Nanobody substitutions against a SinR family protein

Target, a SinR family protein from the Patescibacteria group (possibly a single domain of it): MNTYLVSYDLRKPGKDYAPLHAFLKKYSAYAKPLESLWFVKSPLTAEGVRNEIMTQIDSNDRLFVVNVTKAGAAWTGVDNANSNWIKANM

Starting nanobody (VHH): EVQLVESGGGLVQPGGSLRLSCAASGSISSNYAMAWYRQAPGKGRELVAGISNRGFTDYADSVKGRFTISRDNAKNTLYLQMNSLRPEDTAVYYCAFLDGRGYGEPGKEYWGQGTLVTVSS

This is the structural model for those sequences.
């Protein structure tokens, strides 16, 4: 299954985005190395992943989904749990 | 630990139909995703259809409108209904299972041994 980078800009002040976070945590495998950047594993296409996540955001919000399977990555300042996840899934 | 058993492959004429099954057993979490892949002779393994842990489905362009993925959660069984089969659908079909492990843990992928589908006149 593919690994997807999910990044967003949440544009509505005062909106409760806890449902978006709960939705992303329901992916079978995920990591959250930054406040607005997640990795998820999915059997869907990038469009399919975007469509799922769109149900949880506002029309003013911005969402970007990129297939990063075997793309390689580098990072700094990320905790061990997220770092290990990225090493295992990219 | 999860074990996967595919069934339903065989020889069929062009335009025909087959239904593949994949039964999952073992220590299965409630948070899993499944997919069908295929590998034709001399080619790489490609995604055919997927179903997310939330029940969303997606298909490769080459099979869209002809194949339907579905899941019976009570039986932990994945299905692929294949209609209007073509010779280019000839491949070994594999079931794949992604078992959720929670925050920061790598997911575990399981694969079946495959079931052969041959579409020939």
């Amino acid at each position: 299954m593919n690994t997807y980078l999910v990044s967003y800009d949440l544009r509505k002040p005062g909106k409760d985005y806890a449902p978006l976070h709960a939705f992303l945590k329901k992916y079978s495998a995920y990591a959250k190395p930054l406040e607005s950047l997640w990795f998820v594993k999915s059997p869907l296409t990038a469009e399919g992943v975007r469509n799922e996540i769109m149900t949880q955001i506002d029309s003013n919000d911005r969402l970007f989904v990129v297939n990063v399977t075997k793309a390689g990555a580098a990072w700094t300042g990320v905790d061990n749990a997220n770092s290990n996840w990225i090493k295992a899934n990219m | 630990e999860v074990q996967l058993v595919e069934s339903g492959g065989g020889l069929v004429q062009p335009g025909g139909s087959l239904r593949l099954s994949c039964a999952a057993s073992g220590s299965i979490s409630s948070n899993y995703a499944m997919a069908w892949y295929r590998q034709a002779p001399g080619k790489g393994r490609e995604l055919v259809a997927g179903i997310s842990n939330r029940g969303f489905t997606d298909y490769a362009d080459s099979v869209k409108g002809r194949f339907t993925i579905s899941r019976d959660n009570a039986k932990n069984t994945l299905y692929l209904q294949m209609n209007s089969l073509r010779p280019e659908d000839t491949a070994v079909y594999y079931c794949a299972f992604l078992d959720g492990r929670g925050y920061g843990e790598p997911g575990k992928e399981y694969w079946g041994q495959g079931t052969l589908v041959t579409v020939s006149s």

The site on the target took in a stretch from Phe23 to Tyr30, strand residue Lys41, the Pro43–Leu44–Thr45 loop and the N-terminal Met1, along with helical residues including Glu52, Asn82 and Trp85. Numbering is sequential along each chain and follows no antibody scheme. However plausible, all structures and binding effects here were computed, not measured.

In the starting model, the binder's CDR1 lay near target Ser28 and Pro43, CDR2 reached from target Lys26 to Thr45, and CDR3 ran from target Met1 toward Trp85. Each round altered the parent sequence, meaning the best design up to that point.

1. The first round combined Ala33→Leu, Gly104→Phe and Glu109→Tyr. Binder Ala33 had rested on target Pro43, Gly104 had grazed target Tyr30, Ala81 and Trp85, and Glu109 had made a salt bridge to target Lys41 and a hydrogen bond to the Met1 backbone. Computed binding went down, and no reliable pose emerged. Crowding or the missing charge pair may have been responsible.

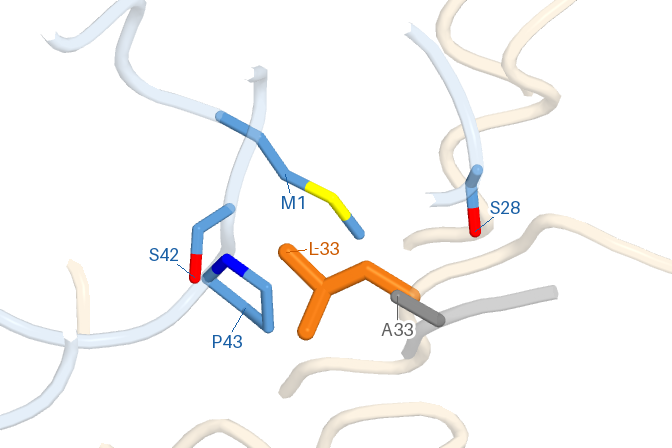
Ala33→Leu near target Met1 and Pro43, overlaid on the parent pose, with the old side chain gray, the new one orange and target residues blue. Only one of the repeated predictions is pictured each time, with dashes for its possible hydrogen bonds; only those that persist from model to model count as bonds in the text.

2. Asn31→Ser was paired with Tyr103→Asn. Binder Asn31 had hydrogen-bonded to target Ser28 and the backbone of Lys26 and Tyr27, while Tyr103 had leaned on target Tyr30 and bonded to Asn82. Predicted binding was essentially unchanged, and the parent sequence was kept. Ser31 preserved the bonds to target Lys26 and Ser28. Asn103 only brushed target Tyr30, a loss perhaps offset by binder Pro106 settling against target Trp85.

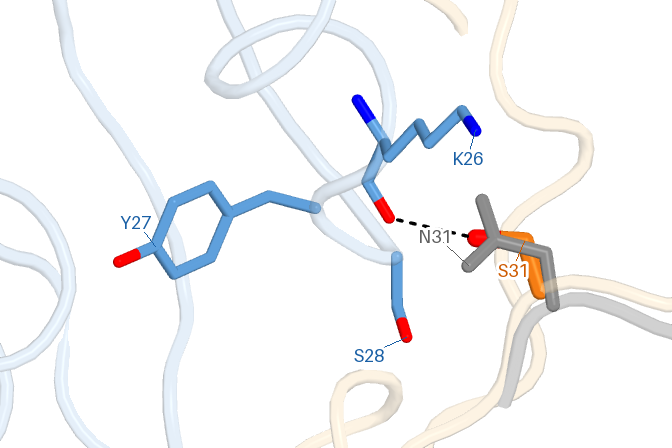
Asn31→Ser beside target Lys26, Tyr27 and Ser28.

3. The substitutions were Gly50→Ile, Arg101→Ser and Pro106→Tyr. Binder Gly50 had skimmed target Pro43 and Leu44, Arg101 had paired backbones with target Ser28, and Pro106 had sat against target Ala88. Predicted binding was reduced. The variant could not be placed with confidence, so contacts offered no explanation.

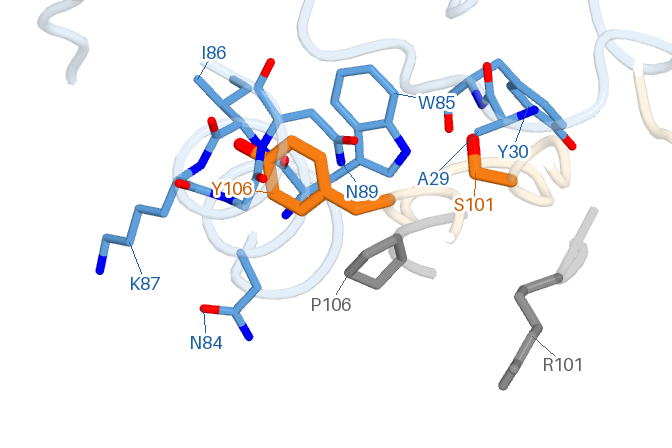
Pro106→Tyr and Arg101→Ser on the parent pose, with target Tyr30, Trp85 and Ala88.

4. Met34→Val, Ser52→Tyr and Tyr103→His came together. Binder Met34 had scarcely reached the target, Ser52 had touched target Leu44 and hydrogen-bonded to target Glu52, and Tyr103 had engaged target Tyr30 and Asn82. Computed binding fell, leaving the pose uncertain. One possibility was that a ring could not fit where serine's short hydroxyl had served.

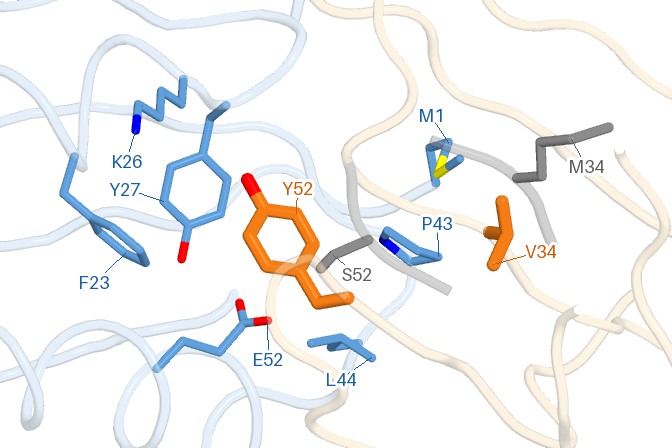
Ser52→Tyr and Met34→Val with target Pro43, Leu44 and Glu52.

5. CDR2 received Ile51→Arg and Asp58→Tyr. Binder Ile51 had made only glancing contact with target Pro43, whereas Asp58 had lain against target Leu44 and hydrogen-bonded to both the backbone and side chain of Thr45. Predicted binding was reduced, with no dependable complex. A carboxylate can accept bonds from an amide and a hydroxyl at once, which tyrosine probably could not reproduce.

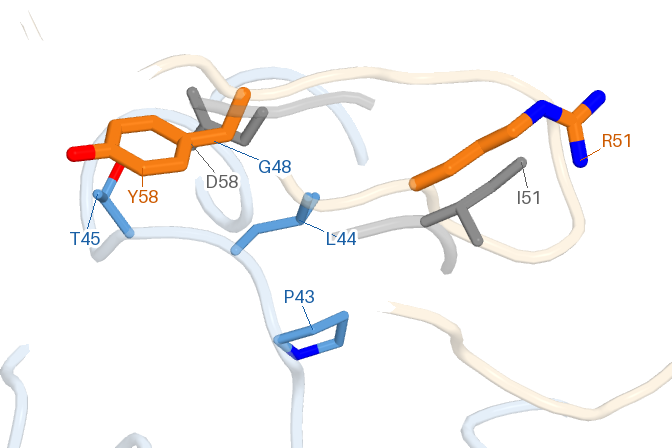
Asp58→Tyr and Ile51→Arg near target Pro43, Leu44 and Thr45.

6. This round joined Phe56→Leu, Asp58→Tyr and Arg101→Ser. In the parent sequence, these residues had met target Glu52, Thr45 and Ser28, respectively. Computed binding went down, and the binder found no settled position. The tyrosine at 58, shared with round 5, was a suspect, though it was not tested alone.

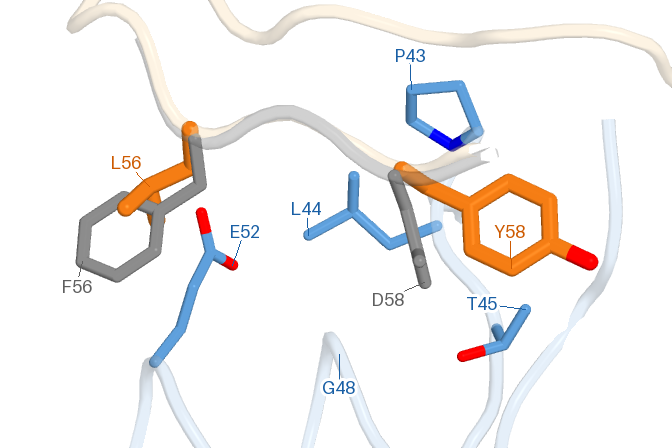
Asp58→Tyr and Phe56→Leu on the parent pose, with target Leu44, Thr45 and Glu52.

7. Ala33→Leu, Asp58→Leu and Gly104→Phe replaced the binder residues that had covered target Pro43, bonded to Thr45 and bordered Trp85. The result was reduced predicted binding and no trustworthy pose. Leucine's side chain cannot make aspartate's hydrogen bonds, but added bulk at 33 or 104 could equally have mattered.

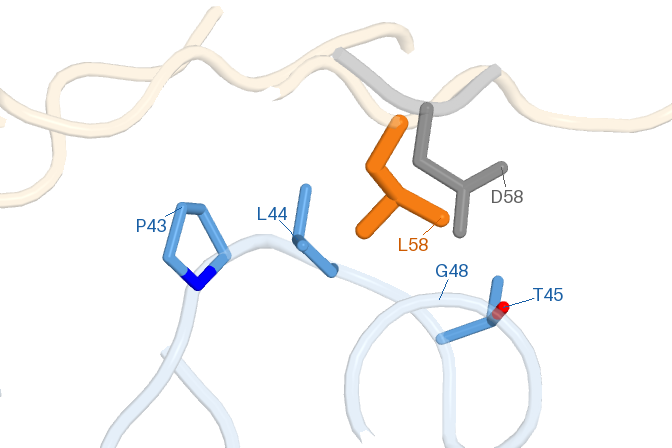
Asp58→Leu on the parent pose, beside target Leu44, Thr45 and Gly48.

8. Gly50→Asp accompanied Glu105→Leu. Binder Gly50 had sat at the edge of target Pro43 and Leu44, and the Glu105 backbone had hydrogen-bonded to target Trp85. Computed binding dropped. No clear pose was available, but burying a charge beside those nonpolar loop residues would probably have been costly.

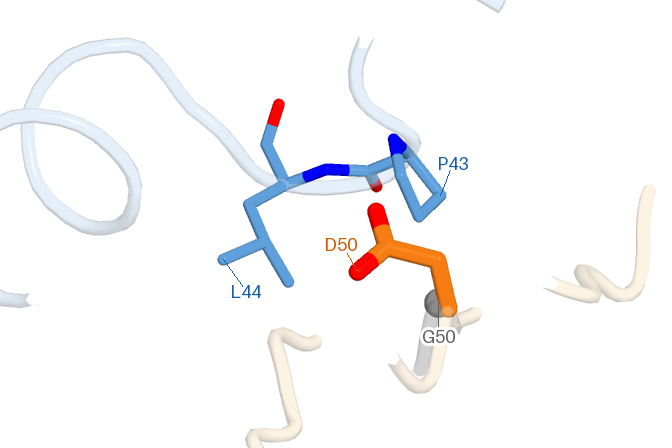
Gly50→Asp on the parent pose, next to target Pro43 and Leu44.

9. Next came Ser52→Arg and Leu98→Phe. Binder Ser52 had bonded to target Glu52, and Leu98 had nestled among target Met1, Ser28 and Lys41. Predicted binding was reduced, and the placement was unreliable. Although arginine can pair with glutamate, position 52 may have lacked room for it, as suggested for tyrosine in round 4.

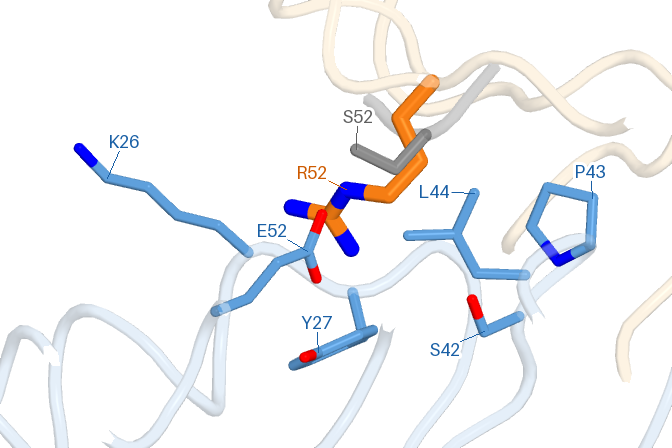
Ser52→Arg among target Tyr27, Leu44 and Glu52.

10. Ala33→Ser was combined with Arg54→Asn. Binder Ala33 had touched target Pro43, and Arg54 had stretched along target Phe23 and Lys26. Computed binding went up sharply, and this variant became the parent sequence. Ser33 stayed on target Pro43, while Asn54 kept both neighbours and added a hydrogen bond to the target Phe23 backbone. Binder Ala35, Leu47 and Asn53 gained packing against target Pro43, Leu44 and Lys26, respectively. Removing a positive charge beside that lysine plausibly allowed closer seating, although the two substitutions were not separated.

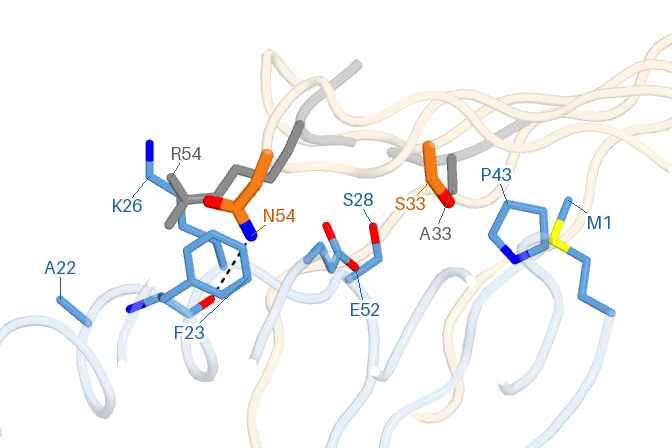
Arg54→Asn and Ala33→Ser with target Phe23, Lys26 and Pro43.

11. CDR1 received Asn31→Asp and Met34→Leu. Binder Asn31 had bonded to the target Lys26 backbone and, through its own backbone, to target Ser28; Met34 had just reached target Pro43. Predicted binding was reduced. Asp31 kept only the Ser28 bond, binder Asn53 traded its backbone partner from target Lys26 to Ser28, and binder Gly102 lost its bond to target Tyr30. Unlike asparagine or serine, charged aspartate cannot donate a hydrogen bond to a carbonyl, which may have prompted the shift.

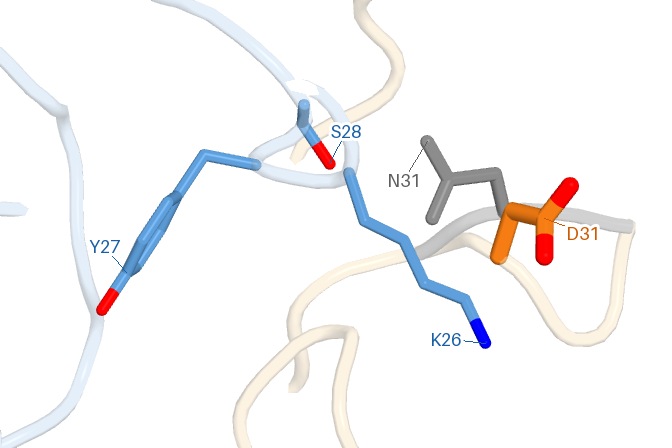
Asn31→Asp beside target Lys26, Tyr27 and Ser28.

12. Asn31→Glu and Asp58→Ile altered the binder side chains that had hydrogen-bonded to target Lys26 and Thr45. Computed binding fell steeply, with no credible pose. Glutamate lacks the donor offered at 31 and isoleucine the acceptors offered at 58, so both attachments were probably compromised.

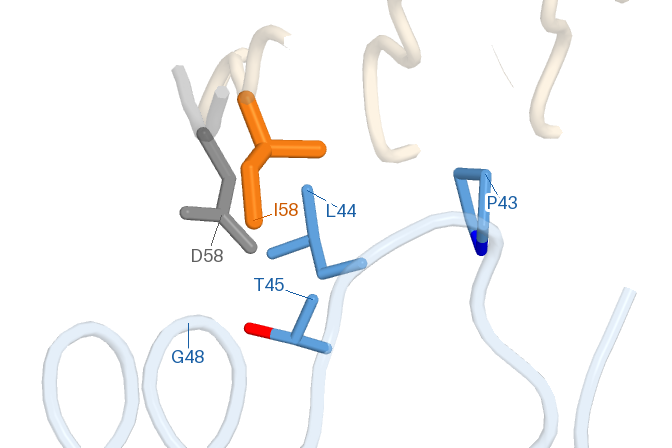
Asp58→Ile near target Leu44, Thr45 and Gly48.

13. The substitutions were Asp99→Asn and Gly102→Gln in CDR3. Binder Asp99 had grazed target Ser28, and Gly102 had bonded backbone to backbone with target Ser28 and Tyr30. Predicted binding was greatly reduced. Asn99 remained marginal and Gln102 held no lasting contact. The packing gained in round 10 disappeared, although binder Pro106 and Glu109 regained target Ala88 and Met1. The loop may have needed a conformation that glycine adopts more easily.

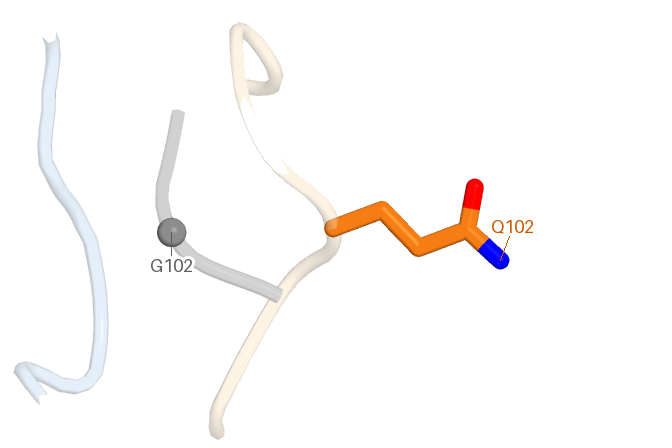
Gly102→Gln with the parent binder overlaid on the new pose and no target residue close enough to draw.

14. Phe56→Gly, Leu98→Arg and Pro106→Ile were made together. Binder Phe56 had covered target Phe23, Glu52 and Thr55, Leu98 had lain against target Met1, Ser28 and Lys41, and Pro106 had made only light contacts. Computed binding went far down. Gly56 hardly reached the target, Ile106 met target Ala88, and Arg98 bonded to target Asn89 but sat close to the positive Lys41. Lost aromatic packing and charge repulsion were both likely contributors.

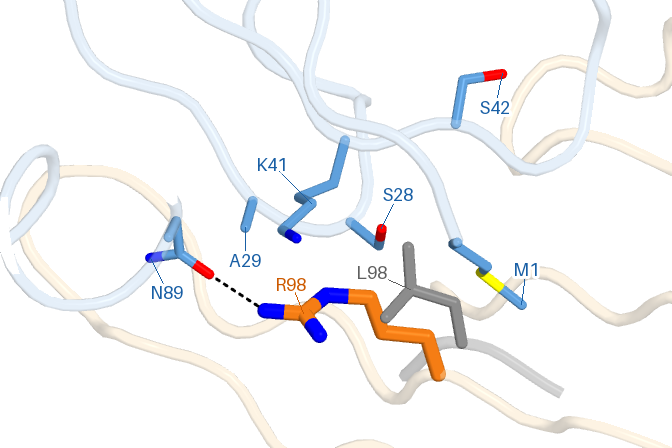
Leu98→Arg with target Met1, Ser28, Lys41 and Asn89.

15. This round carried Asp58→Tyr, Leu98→Tyr and Pro106→Gly. Binder Asp58 had held target Thr45, Leu98 had added a backbone bond to target Ser28 to its packing, and Pro106 had brushed target Trp85 and Asn89. A large reduction in predicted binding followed, without a well-defined complex. Loss of the aspartate was again a plausible cause.

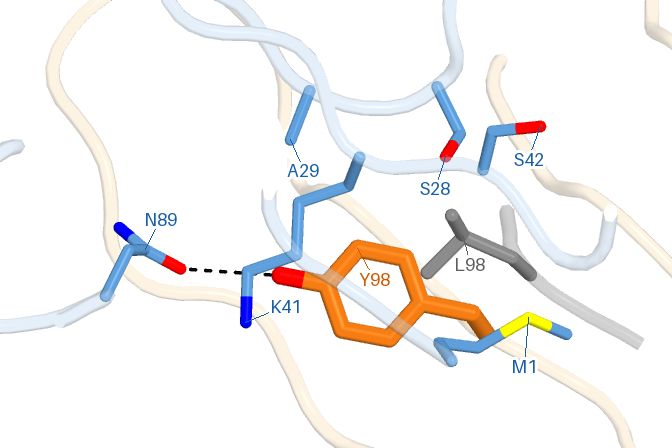
Leu98→Tyr near target Met1, Ser28 and Lys41.

16. Ser33→Val, Asn53→Leu and Leu98→Thr spanned all three CDRs. Binder Ser33 had rested on target Pro43, Asn53 had bonded to target Ser28 and the Lys26 backbone, and Leu98 had contacted target Met1 and Lys41. Computed binding went down heavily, and the pose was unresolved. Removing the amide at 53 offered one explanation; branched side chains at 33 and 98 offered another.

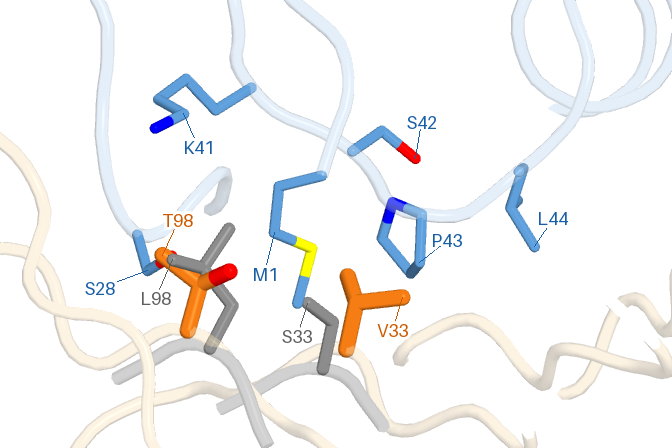
Leu98→Thr and Ser33→Val with target Met1, Lys41 and Pro43.

17. Asp58→Tyr was joined by Leu98→Phe and Tyr103→Phe. Binder Asp58 had bonded to target Thr45, Leu98 had adjoined target Met1, and Tyr103 had pressed on target Tyr30 and Ala31 while bonding to Asn82. Predicted binding was much reduced, with no convincing placement. This matched the other replacements of Asp58, though the missing hydroxyl at 103 might have contributed.

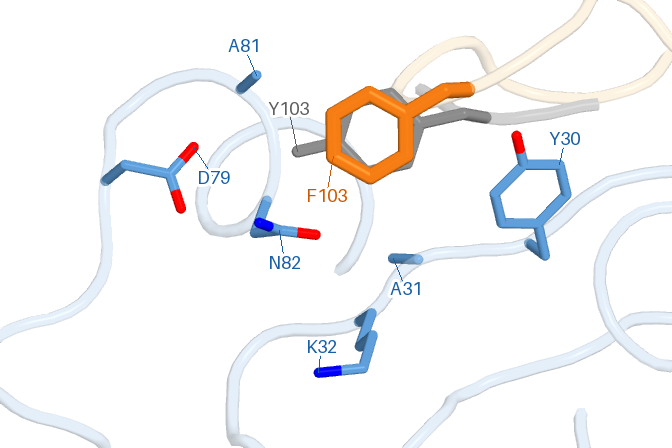
Tyr103→Phe beside target Tyr30, Ala31 and Asn82.

18. The substitutions were Gly50→Ser, Gly102→Glu and Glu105→Arg. Binder Gly50 had skirted target Leu44, Gly102 had paired with the target Ser28 and Tyr30 backbone, and the Glu105 backbone had bonded to target Trp85. Computed binding dropped sharply. Without a reliable pose the cause stayed open, but round 13 had also replaced Gly102.

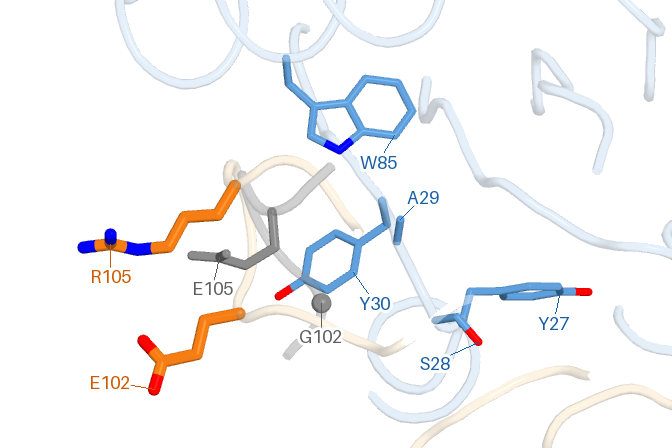
Gly102→Glu and Glu105→Arg with target Ser28, Tyr30 and Trp85.

19. CDR3 received Leu98→Phe, Asp99→Val and Pro106→Gly. Binder Leu98 had sat among target Met1, Ser28 and Lys41, while Asp99 and Pro106 had been peripheral. Predicted binding was improved, and the variant became the parent sequence. Phe98 lay against target Met1 and Pro43 and kept its backbone bond to Ser28; Val99 and Gly106 stayed peripheral. Binder Tyr37 regained a bond to the target Met1 backbone, while binder Asn31 and Gly102 lost their backbone bonds to the target. The ring may have filled the nonpolar patch better, but it had also appeared in rounds 9 and 17, so the accompanying substitutions evidently mattered.

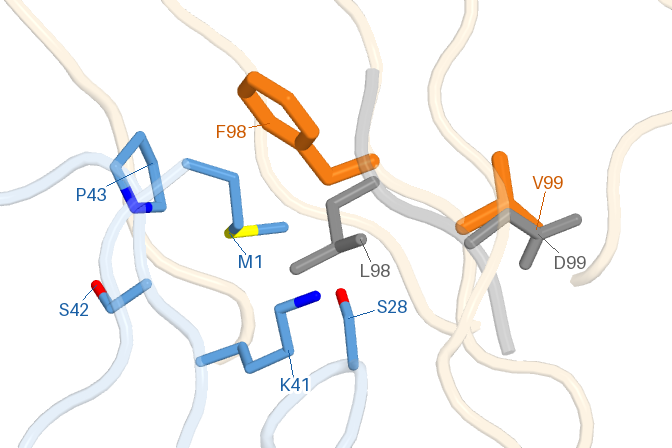
Leu98→Phe and Asp99→Val near target Met1, Ser28 and Pro43.

The best design came from round 19 and carried Ala33→Ser, Arg54→Asn, Leu98→Phe, Asp99→Val and Pro106→Gly. Its predicted binding was far better than that of the starting nanobody, and its interface was modelled with moderate confidence.

Final sequence: EVQLVESGGGLVQPGGSLRLSCAASGSISSNYSMAWYRQAPGKGRELVAGISNNGFTDYADSVKGRFTISRDNAKNTLYLQMNSLRPEDTAVYYCAFFVGRGYGEGGKEYWGQGTLVTVSS

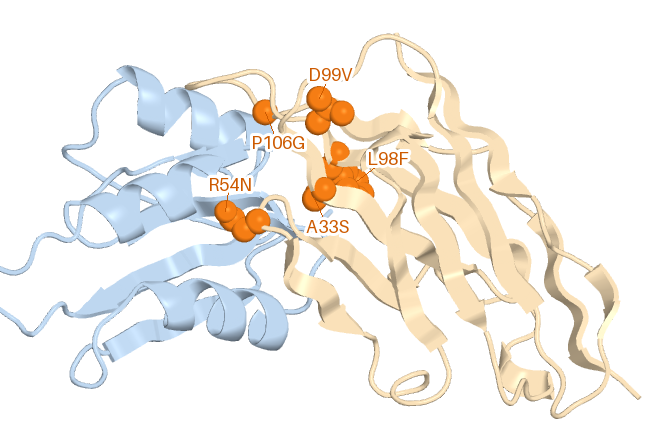
The whole final complex, with the target pale blue, the binder pale orange and side chains that differ from the start as orange spheres.

The predictions favored a binder that enclosed target Met1, Pro43 and Leu44 with small residues at 33 and 35, framework Leu47 and a hydrophobic side chain at 98. Around that patch they favored short polar side chains: Asp58 for target Thr45, Ser52 for target Glu52, Asn53 for target Lys26 and Ser28, and a neutral Asn54 beside target Phe23 and Lys26. Binder Phe56 and Tyr103 supplied aromatic packing on target Phe23 and Tyr30, while Tyr37 and the Glu105 backbone bonded to target Met1 and Trp85. Position 103 tolerated asparagine in one combination.

The predictions disfavored variants that replaced Asp58, Gly50 or Gly102, added substantial bulk at 33, 52 or 104, put an acid at 31, or brought a positive charge close to target Lys41. Because every round changed several residues, these preferences remained inferences from combinations.